# Designing a minibinder against a redoxin domain-containing protein

The target surface in this study was made mostly of loops, with a short stretch of helix at one edge. It mixed nonpolar side chains, including leucines, a proline and a cysteine, with a tyrosine and several polar and charged groups. It belonged to a redoxin domain-containing protein, of which the sequence shown may be a single domain.

Target: MATALLLATVTVSYARAQGTVGDFTVQKTGGGSASLSAYNGQKAVVVVFMNPACAYTRLYQERLAALNSAYSGKGVQFMFVNVPINLDGAEGSGGSLATFTDDGAASAALGVSKTTEAVVLQPAGSGFAVRYRGAIDDNPQVASGVQQHYLQQVLDNVLAGRPAGVADKRAAGCLIKR

Starting binder: DKEFLDFMIKKFKEYNNLQAIDILKRLKKGEGITEEELQYFEDFLKYYDEDEFEDFLKYLKKRLR

All structures and binding effects described here were computed, not observed in experiments. The 65-residue binder met the target mainly through its second and third helices. A script chose the changes, and each design was built from and compared with the best so far, called the working design.

## Design 1: Glu36→Ile and Phe44→Leu

For Glu36→Ile with Phe44→Leu, the model expected binding to fall. In the binder's third helix, Glu36 had rested against target Leu175, while Phe44 had lain against target Tyr56 and hydrogen-bonded to it through the backbone. The variant could not be placed reliably on the target. Losing an aromatic partner for Tyr56 may have mattered, but so may the branched isoleucine. The starting binder remained the working design.

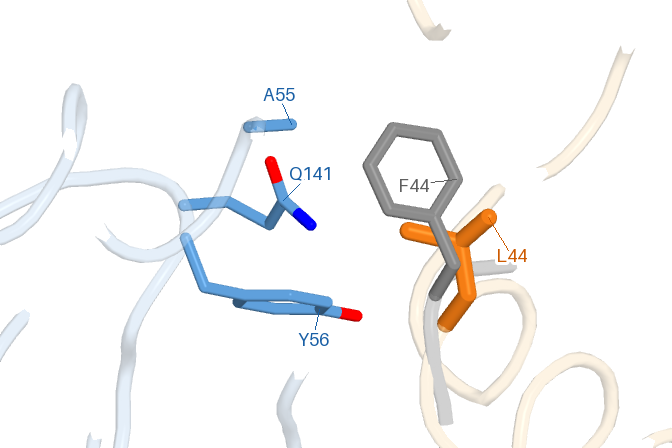
Phe44→Leu, overlaid on the earlier pose near target Ala55, Tyr56 and Gln141, with the old side chain gray, the new one orange and target residues blue. The close-ups each come from a single predicted structure, whose polar contacts are dashed; a bond that most other predictions lack is treated as absent in the text.

## Design 2: Tyr40→His and Tyr48→Leu

The computed verdict on Tyr40→His with Tyr48→Leu was that they were inconsequential. In the third helix, the smaller His40 kept tyrosine's contact with target Tyr56 but not with Gly173 or Cys174. In the following loop, Leu48 gave up the hydrogen bond and packing with target Gln141. These contacts seemed dispensable, or their loss was offset. Neither change was kept.

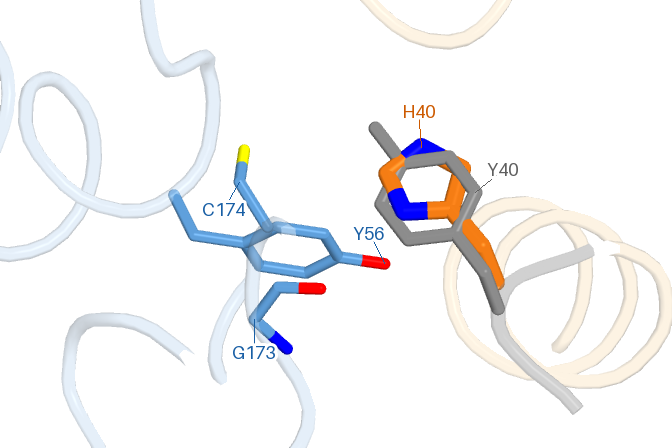
Tyr40→His beside target Tyr56, Gly173 and Cys174.

## Design 3: Asn17→Gln and Tyr48→Asn

Checked in silico, Asn17→Gln with Tyr48→Asn looked like an upgrade. Loop residue Asn17 had made no lasting contact, whereas glutamine, one carbon longer, reached target Tyr56. Asn48 only grazed target Gln141.

Elsewhere, binder Gln19 and Tyr40 gained packing against target Leu175, and binder Asp43 formed a salt bridge with target Lys114. Backbone hydrogen bonds to target Arg58 and Tyr56 disappeared, as did Tyr40's contact with Cys174. The binder may have settled differently, though neither change could be credited alone. This became the working design.

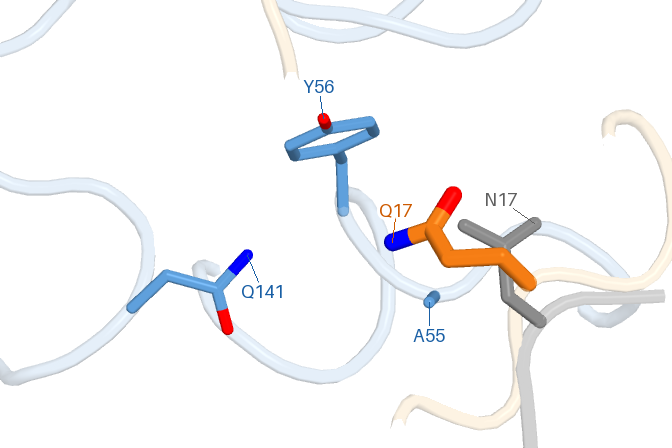
Asn17→Gln beside target Ala55, Tyr56 and Gln141.

## Design 4: Asp22→Ser and Tyr40→Phe

On this prediction, Asp22→Ser with Tyr40→Phe would make binding stronger. Ser22, in the second helix, touched target Leu87 more lightly than aspartate had. It also removed a negative charge that had sat near target Asp88 in the starting model, possibly easing repulsion. Phe40 kept the contacts with target Gly173 and Leu175, a nonpolar patch that may have had little use for a hydroxyl. Binder Asp43 also gained packing against target Arg170. Both changes entered the working design.

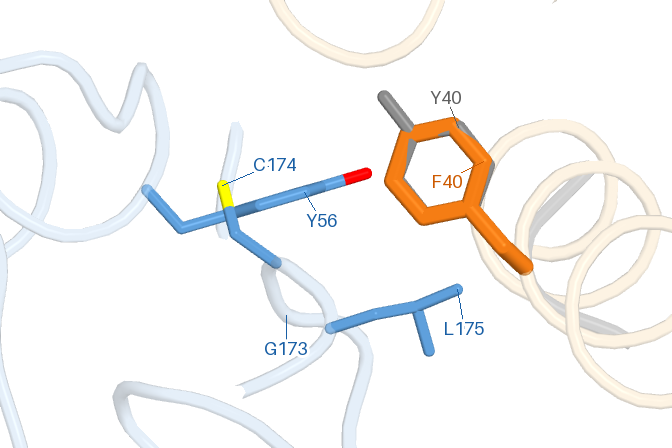
Tyr40→Phe among target Tyr56, Gly173, Cys174 and Leu175.

## Design 5: Gln19→Asn and Asp43→Trp

After Gln19→Asn and Asp43→Trp, the predicted interface was plausibly far less stable. From the second helix, Gln19 had hydrogen-bonded to the backbone of target Asn86 and Leu175. From the third, Asp43 had formed salt bridges with target Lys114 and Arg170. No dependable arrangement emerged for the variant. Asparagine may have been too short to reach, and tryptophan replaced a complementary charge with a bulky ring. Both were discarded.

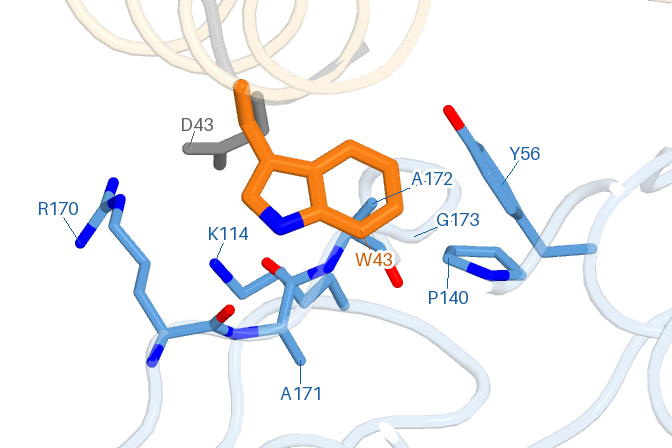
Asp43→Trp, overlaid on the earlier pose near target Lys114, Arg170 and Ala172.

## Design 6: Asp51→Lys

For Asp51→Lys, the model expected binding to hold. Neither side chain at this binder loop position made lasting contact with the target, which probably explained why a charge reversal mattered so little. The working design kept aspartate.

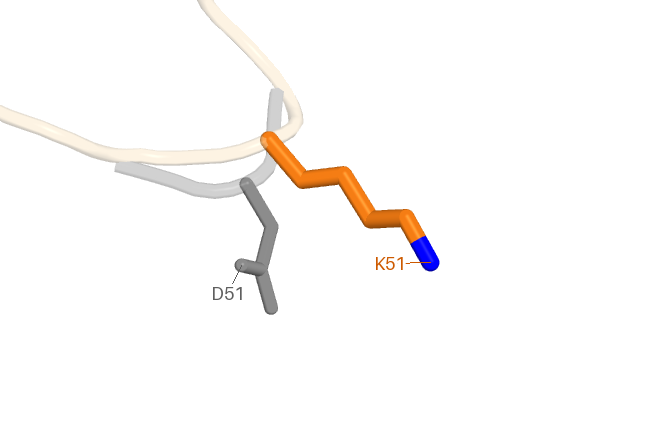
Asp51→Lys, with no target residue near enough to draw.

## Design 7: Leu18→Glu and Asn48→Tyr

Leu18→Glu with Asn48→Tyr was judged strongly detrimental to predicted binding. In the second helix, Glu18 retained leucine's contact with target Leu87 and added a salt bridge to target Arg58. Tyr48 added a hydrogen bond to target Gln141, while neighboring binder Tyr47 lost contact with target Asp138 and Ala172.

New polar bonds did not guarantee a better design. Placing a charge against a leucine may have cost more than the bridge repaid, or the larger residue at 48 may have displaced its neighbor. The pair was dropped.

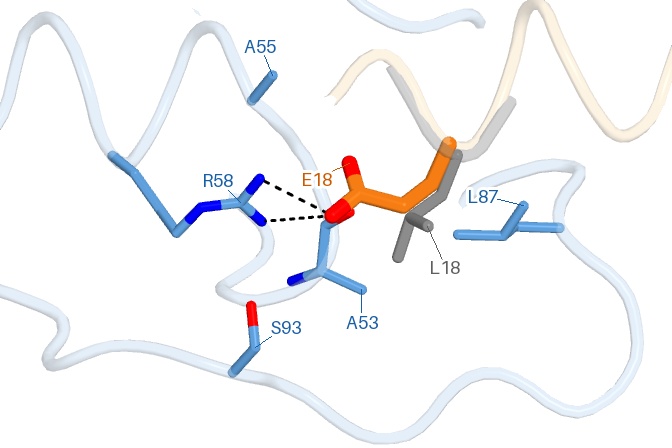
Leu18→Glu near target Ala53, Arg58 and Leu87.

## Design 8: Gln17→Leu and Glu36→Phe

In silico, Gln17→Leu with Glu36→Phe looked like a major downgrade. Gln17 had lain against target Tyr56 and Glu36 against target Leu175. Hydrophobic replacements might seem natural for such partners, yet the model could not settle on a bound position. Either site may have needed a polar end that could remain in water. The working design stayed as it was.

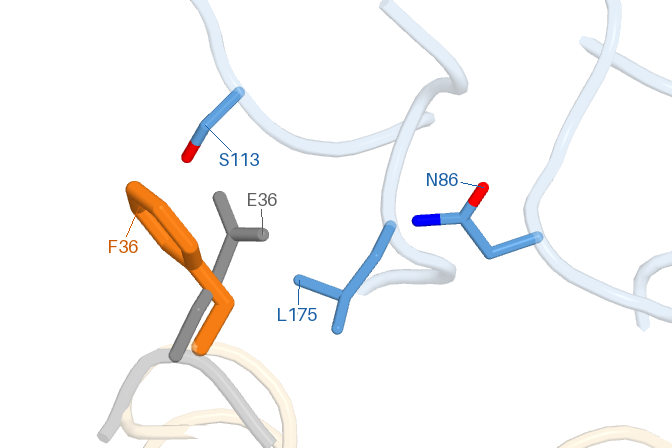
Glu36→Phe near target Asn86, Ser113 and Leu175.

## Design 9: Gln19→Ala and Glu36→Ala

Gln19→Ala with Glu36→Ala was predicted to make binding much weaker. Both original residues had touched target Leu175, and Gln19 had also lain against Asn86 and Cys174. Alanine offered neither their reach nor an amide for bonding to the target backbone, and the variant's placement was uncertain. This suggested that the region around Leu175 was an anchor, without showing which loss mattered more. Neither change was retained.

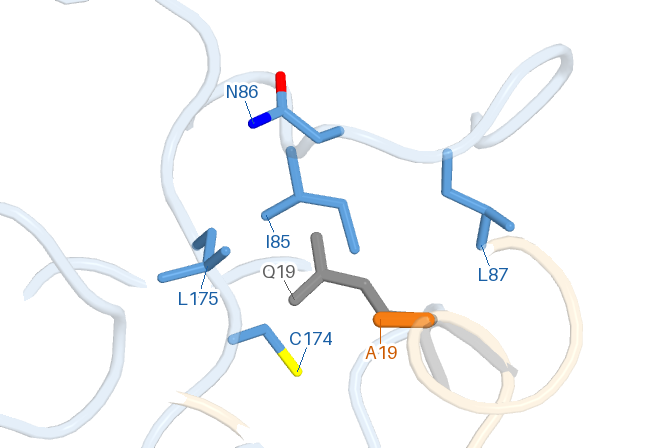
Gln19→Ala, overlaid on the earlier pose near target Asn86, Cys174 and Leu175.

## Design 10: Gln17→Tyr and Gln39→Met

With Gln17→Tyr and Gln39→Met, the modelled interface was plausibly much less stable. Tyr17 traded target Tyr56 for contact with Ala55 and a hydrogen bond to Gln141. In the third helix, Met39 only brushed target Arg170, against which glutamine had packed. Binder Asn16 and Ser22 gained hydrogen bonds, while binder Tyr47 lost target Asp138. These mixed shifts did not explain so large a decline. The design was set aside.

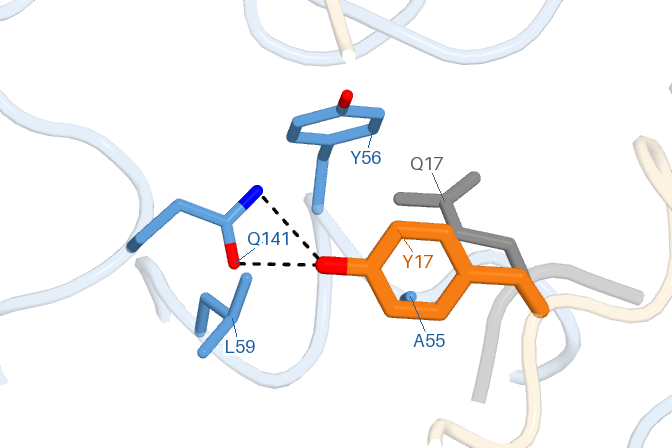
Gln17→Tyr near target Ala55, Tyr56 and Gln141.

## Design 11: Leu18→Val and Phe44→Tyr

The model expected binding to fall with Leu18→Val and Phe44→Tyr. Val18 kept target Leu87 and added Ala53, while Tyr44, like phenylalanine, only skimmed target Tyr56 and Gln141. Binder Gln19 lost its packing against target Asn86. Valine suits helices less well than leucine and may have disturbed that neighbor, but the contacts left the cause unclear. Both changes were rejected.

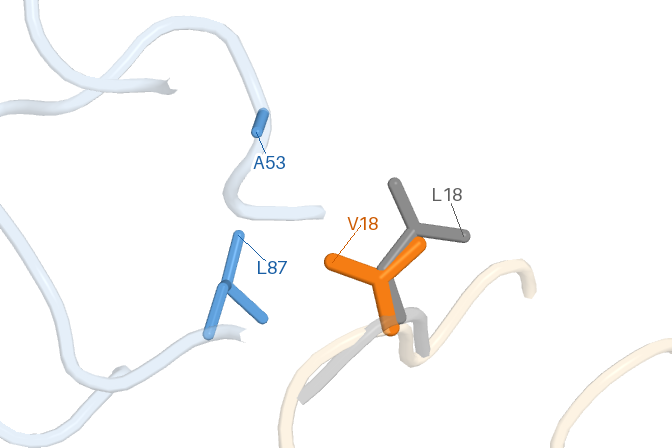
Leu18→Val beside target Ala53 and Leu87.

## Design 12: Asp43→Glu and Tyr47→Asn

The computed verdict on Asp43→Glu with Tyr47→Asn was sharply detrimental. Asp43 had bridged target Lys114 and Arg170. One helical turn away, Tyr47 had covered target Asp138, Pro140 and Ala172 and hydrogen-bonded to the Arg170 backbone. The variant yielded no trustworthy complex. Since glutamate preserved the charge, its extra length or the loss of the ring at 47 seemed the likelier problem. The working design was unchanged.

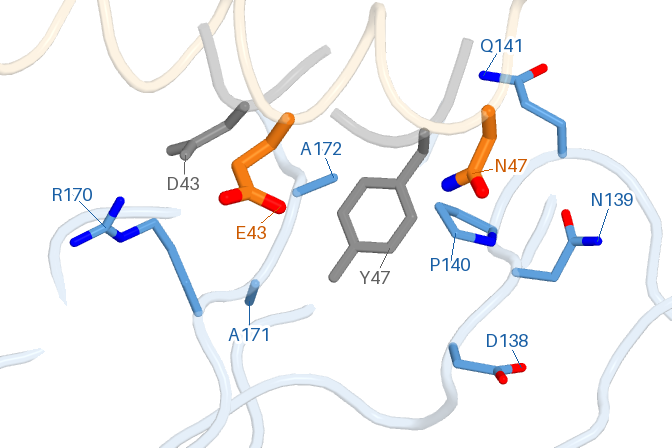
Tyr47→Asn and Asp43→Glu near target Asp138, Pro140, Arg170 and Ala172.

## Design 13: Gln39→Glu

Checked in silico, Gln39→Glu looked like an improvement. It put a negative charge near target Arg170, which it touched only lightly here, although other models containing Glu39 showed a salt bridge. Electrostatic attraction was therefore a reasonable explanation.

Binder Ser22 gained a hydrogen bond to the target Asp88 backbone, Phe40 reached target Cys174, and Tyr47 reached target Asn139. Some packing against target Asn86, Leu87 and Arg170 was lost. Tested alone, this change earned the credit and joined the working design.

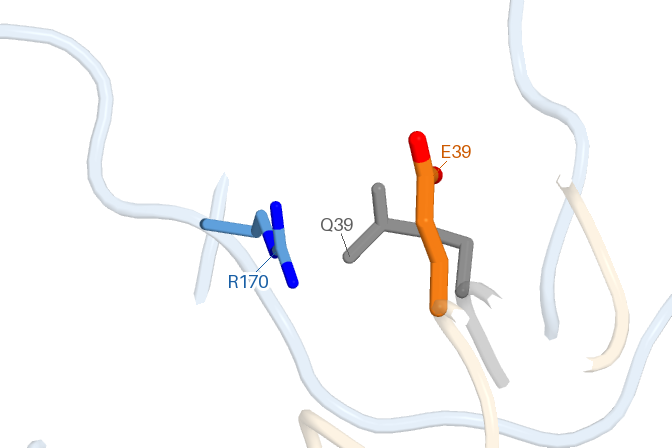
Gln39→Glu beside target Arg170.

## Design 14: Asn16→Gly and Tyr47→Phe

On this prediction, Asn16→Gly with Tyr47→Phe would strengthen binding. Loop residue Asn16 had made a backbone hydrogen bond to target Arg58, whereas Gly16 merely grazed Ala55 and Arg58. Phe47 let go of target Asn139 but stayed against Pro140, and binder Lys46 came near the like-charged target Arg170.

The contacts alone did not account for the gain. Glycine may have relaxed the loop, or a plain ring may have better suited the proline. Both changes passed into the working design.

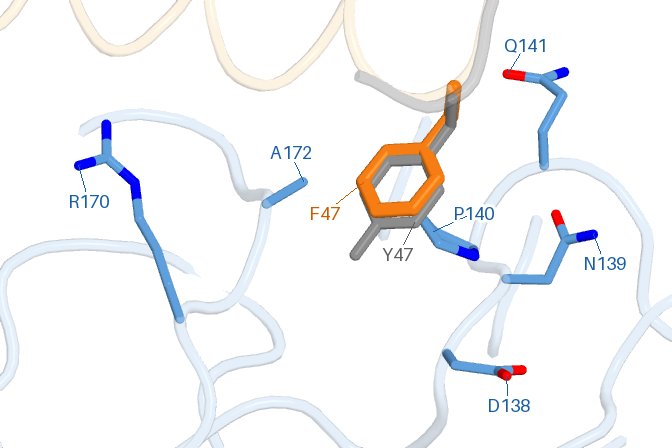
Tyr47→Phe near target Asn139, Pro140 and Arg170.

## Design 15: Leu38→Tyr and Glu50→Asp

After Leu38→Tyr and Glu50→Asp, the predicted interface was plausibly less stable. Neither position, in the third helix and following loop respectively, held the target before or after, so the effect was presumably indirect. Binder Glu42 replaced Glu39 in bridging to target Arg170, and binder Phe47 gained target Asp138. Meanwhile target Gln141 lost its contact with binder Tyr15 and its hydrogen bond with binder Asn48. The pair was not adopted.

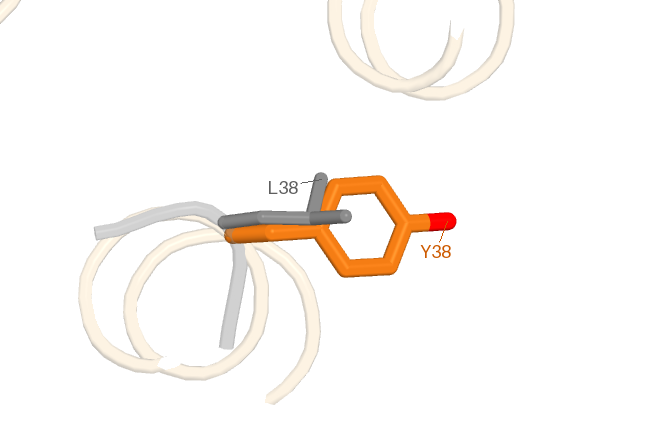
Leu38→Tyr, with no target residue within drawing range.

## Design 16: Tyr15→Asp and Ser22→Ala

For Tyr15→Asp with Ser22→Ala, the model expected binding to fall steeply. Tyr15, in the first helix, had leaned on target Gln141, but aspartate only brushed Ala55, and binder Asn48 lost Gln141 too. Without a hydroxyl, Ala22 could not keep serine's hydrogen bond to the target Asp88 backbone, and it scarcely met Leu87. Binder Leu18 shifted from target Ala53 to Leu87, and Gln19 regained target Asn86, evidently without compensating. Both changes were discarded.

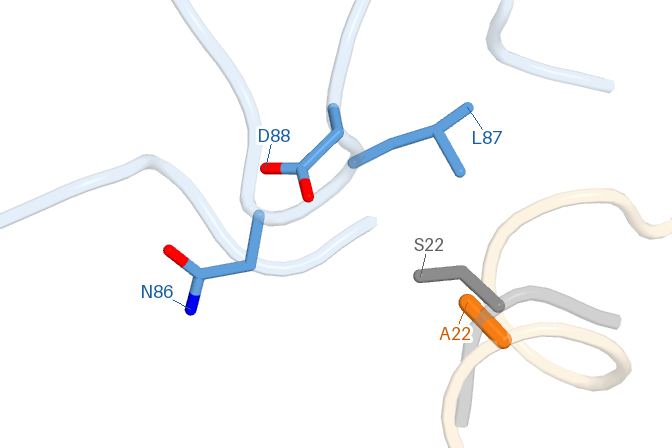
Ser22→Ala beside target Asn86, Leu87 and Asp88.

## Design 17: Glu36→Asp and Arg65→Gln

Glu36→Asp with Arg65→Gln was judged inconsequential for predicted binding. Asp36 stayed against target Leu175 and added a salt bridge with target Arg178, while the binder's terminal residue 65 made no lasting contact in either form. Binder Glu39 gained a bridge to target Lys114, and binder Tyr15 lost target Gln141. Gains and losses may have balanced, and the working design stood.

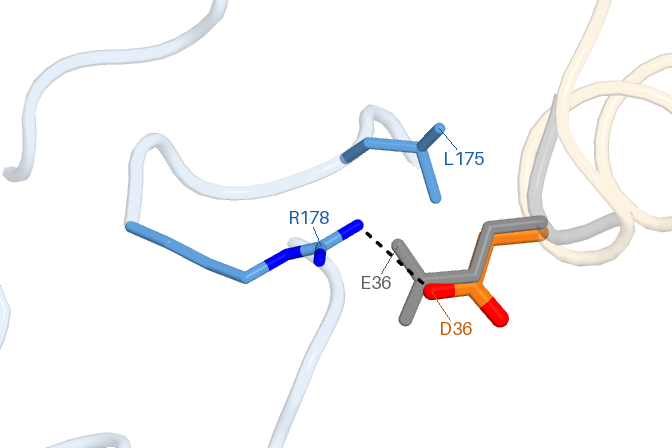
Glu36→Asp beside target Leu175 and Arg178.

## What this target wants from a binder

Design 14 was the best overall, with a confidently modelled interface and far better predicted binding than the start. It carried Asn16→Gly, Asn17→Gln, Asp22→Ser, Gln39→Glu, Tyr40→Phe, Tyr47→Phe and Tyr48→Asn.

Final binder: DKEFLDFMIKKFKEYGQLQAISILKRLKKGEGITEEELEFFEDFLKFNDEDEFEDFLKYLKKRLR

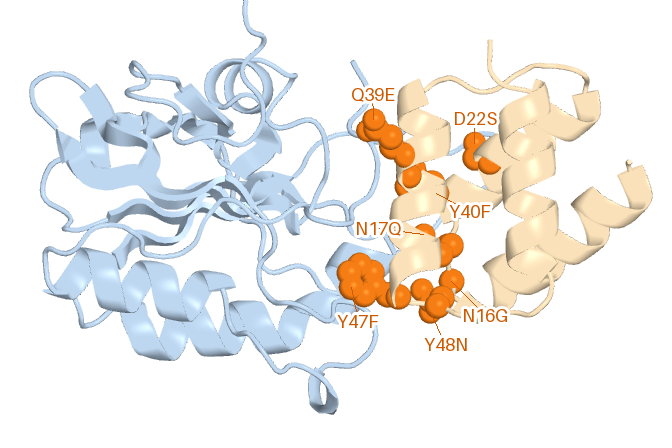
The final complex, with the target pale blue, the binder pale orange and side chains differing from the start as orange spheres.

The predictions favored acidic residues facing target Lys114 and Arg170, namely Asp43 and Glu39, the latter being the only improvement isolated by a single change. They favored phenylalanine at binder 40, over target Gly173 to Leu175, and at 47, against target Pro140. Target Leu175 was also held by binder Gln19, which reached its backbone, and by residue 36, where either acid served.

Around this core, the models favored Gly16 in the loop, Gln17 against target Ala55 and Tyr56, Leu18 near target Ala53, and a small hydrogen-bonding Ser22 by target Asp88. Binder Tyr15 and Asn48 flanked target Gln141.

The predictions argued against shortening Gln19, enlarging Asp43, removing the rings at 15 or 47, replacing Leu18 or Phe44, and putting hydrophobic residues at 17 or 36. Each warning came from paired changes, so it was weaker evidence about any one position. Overall, the models favored well-sized polar groups and nonpolar rings in the right places over simply adding bulk or contacts.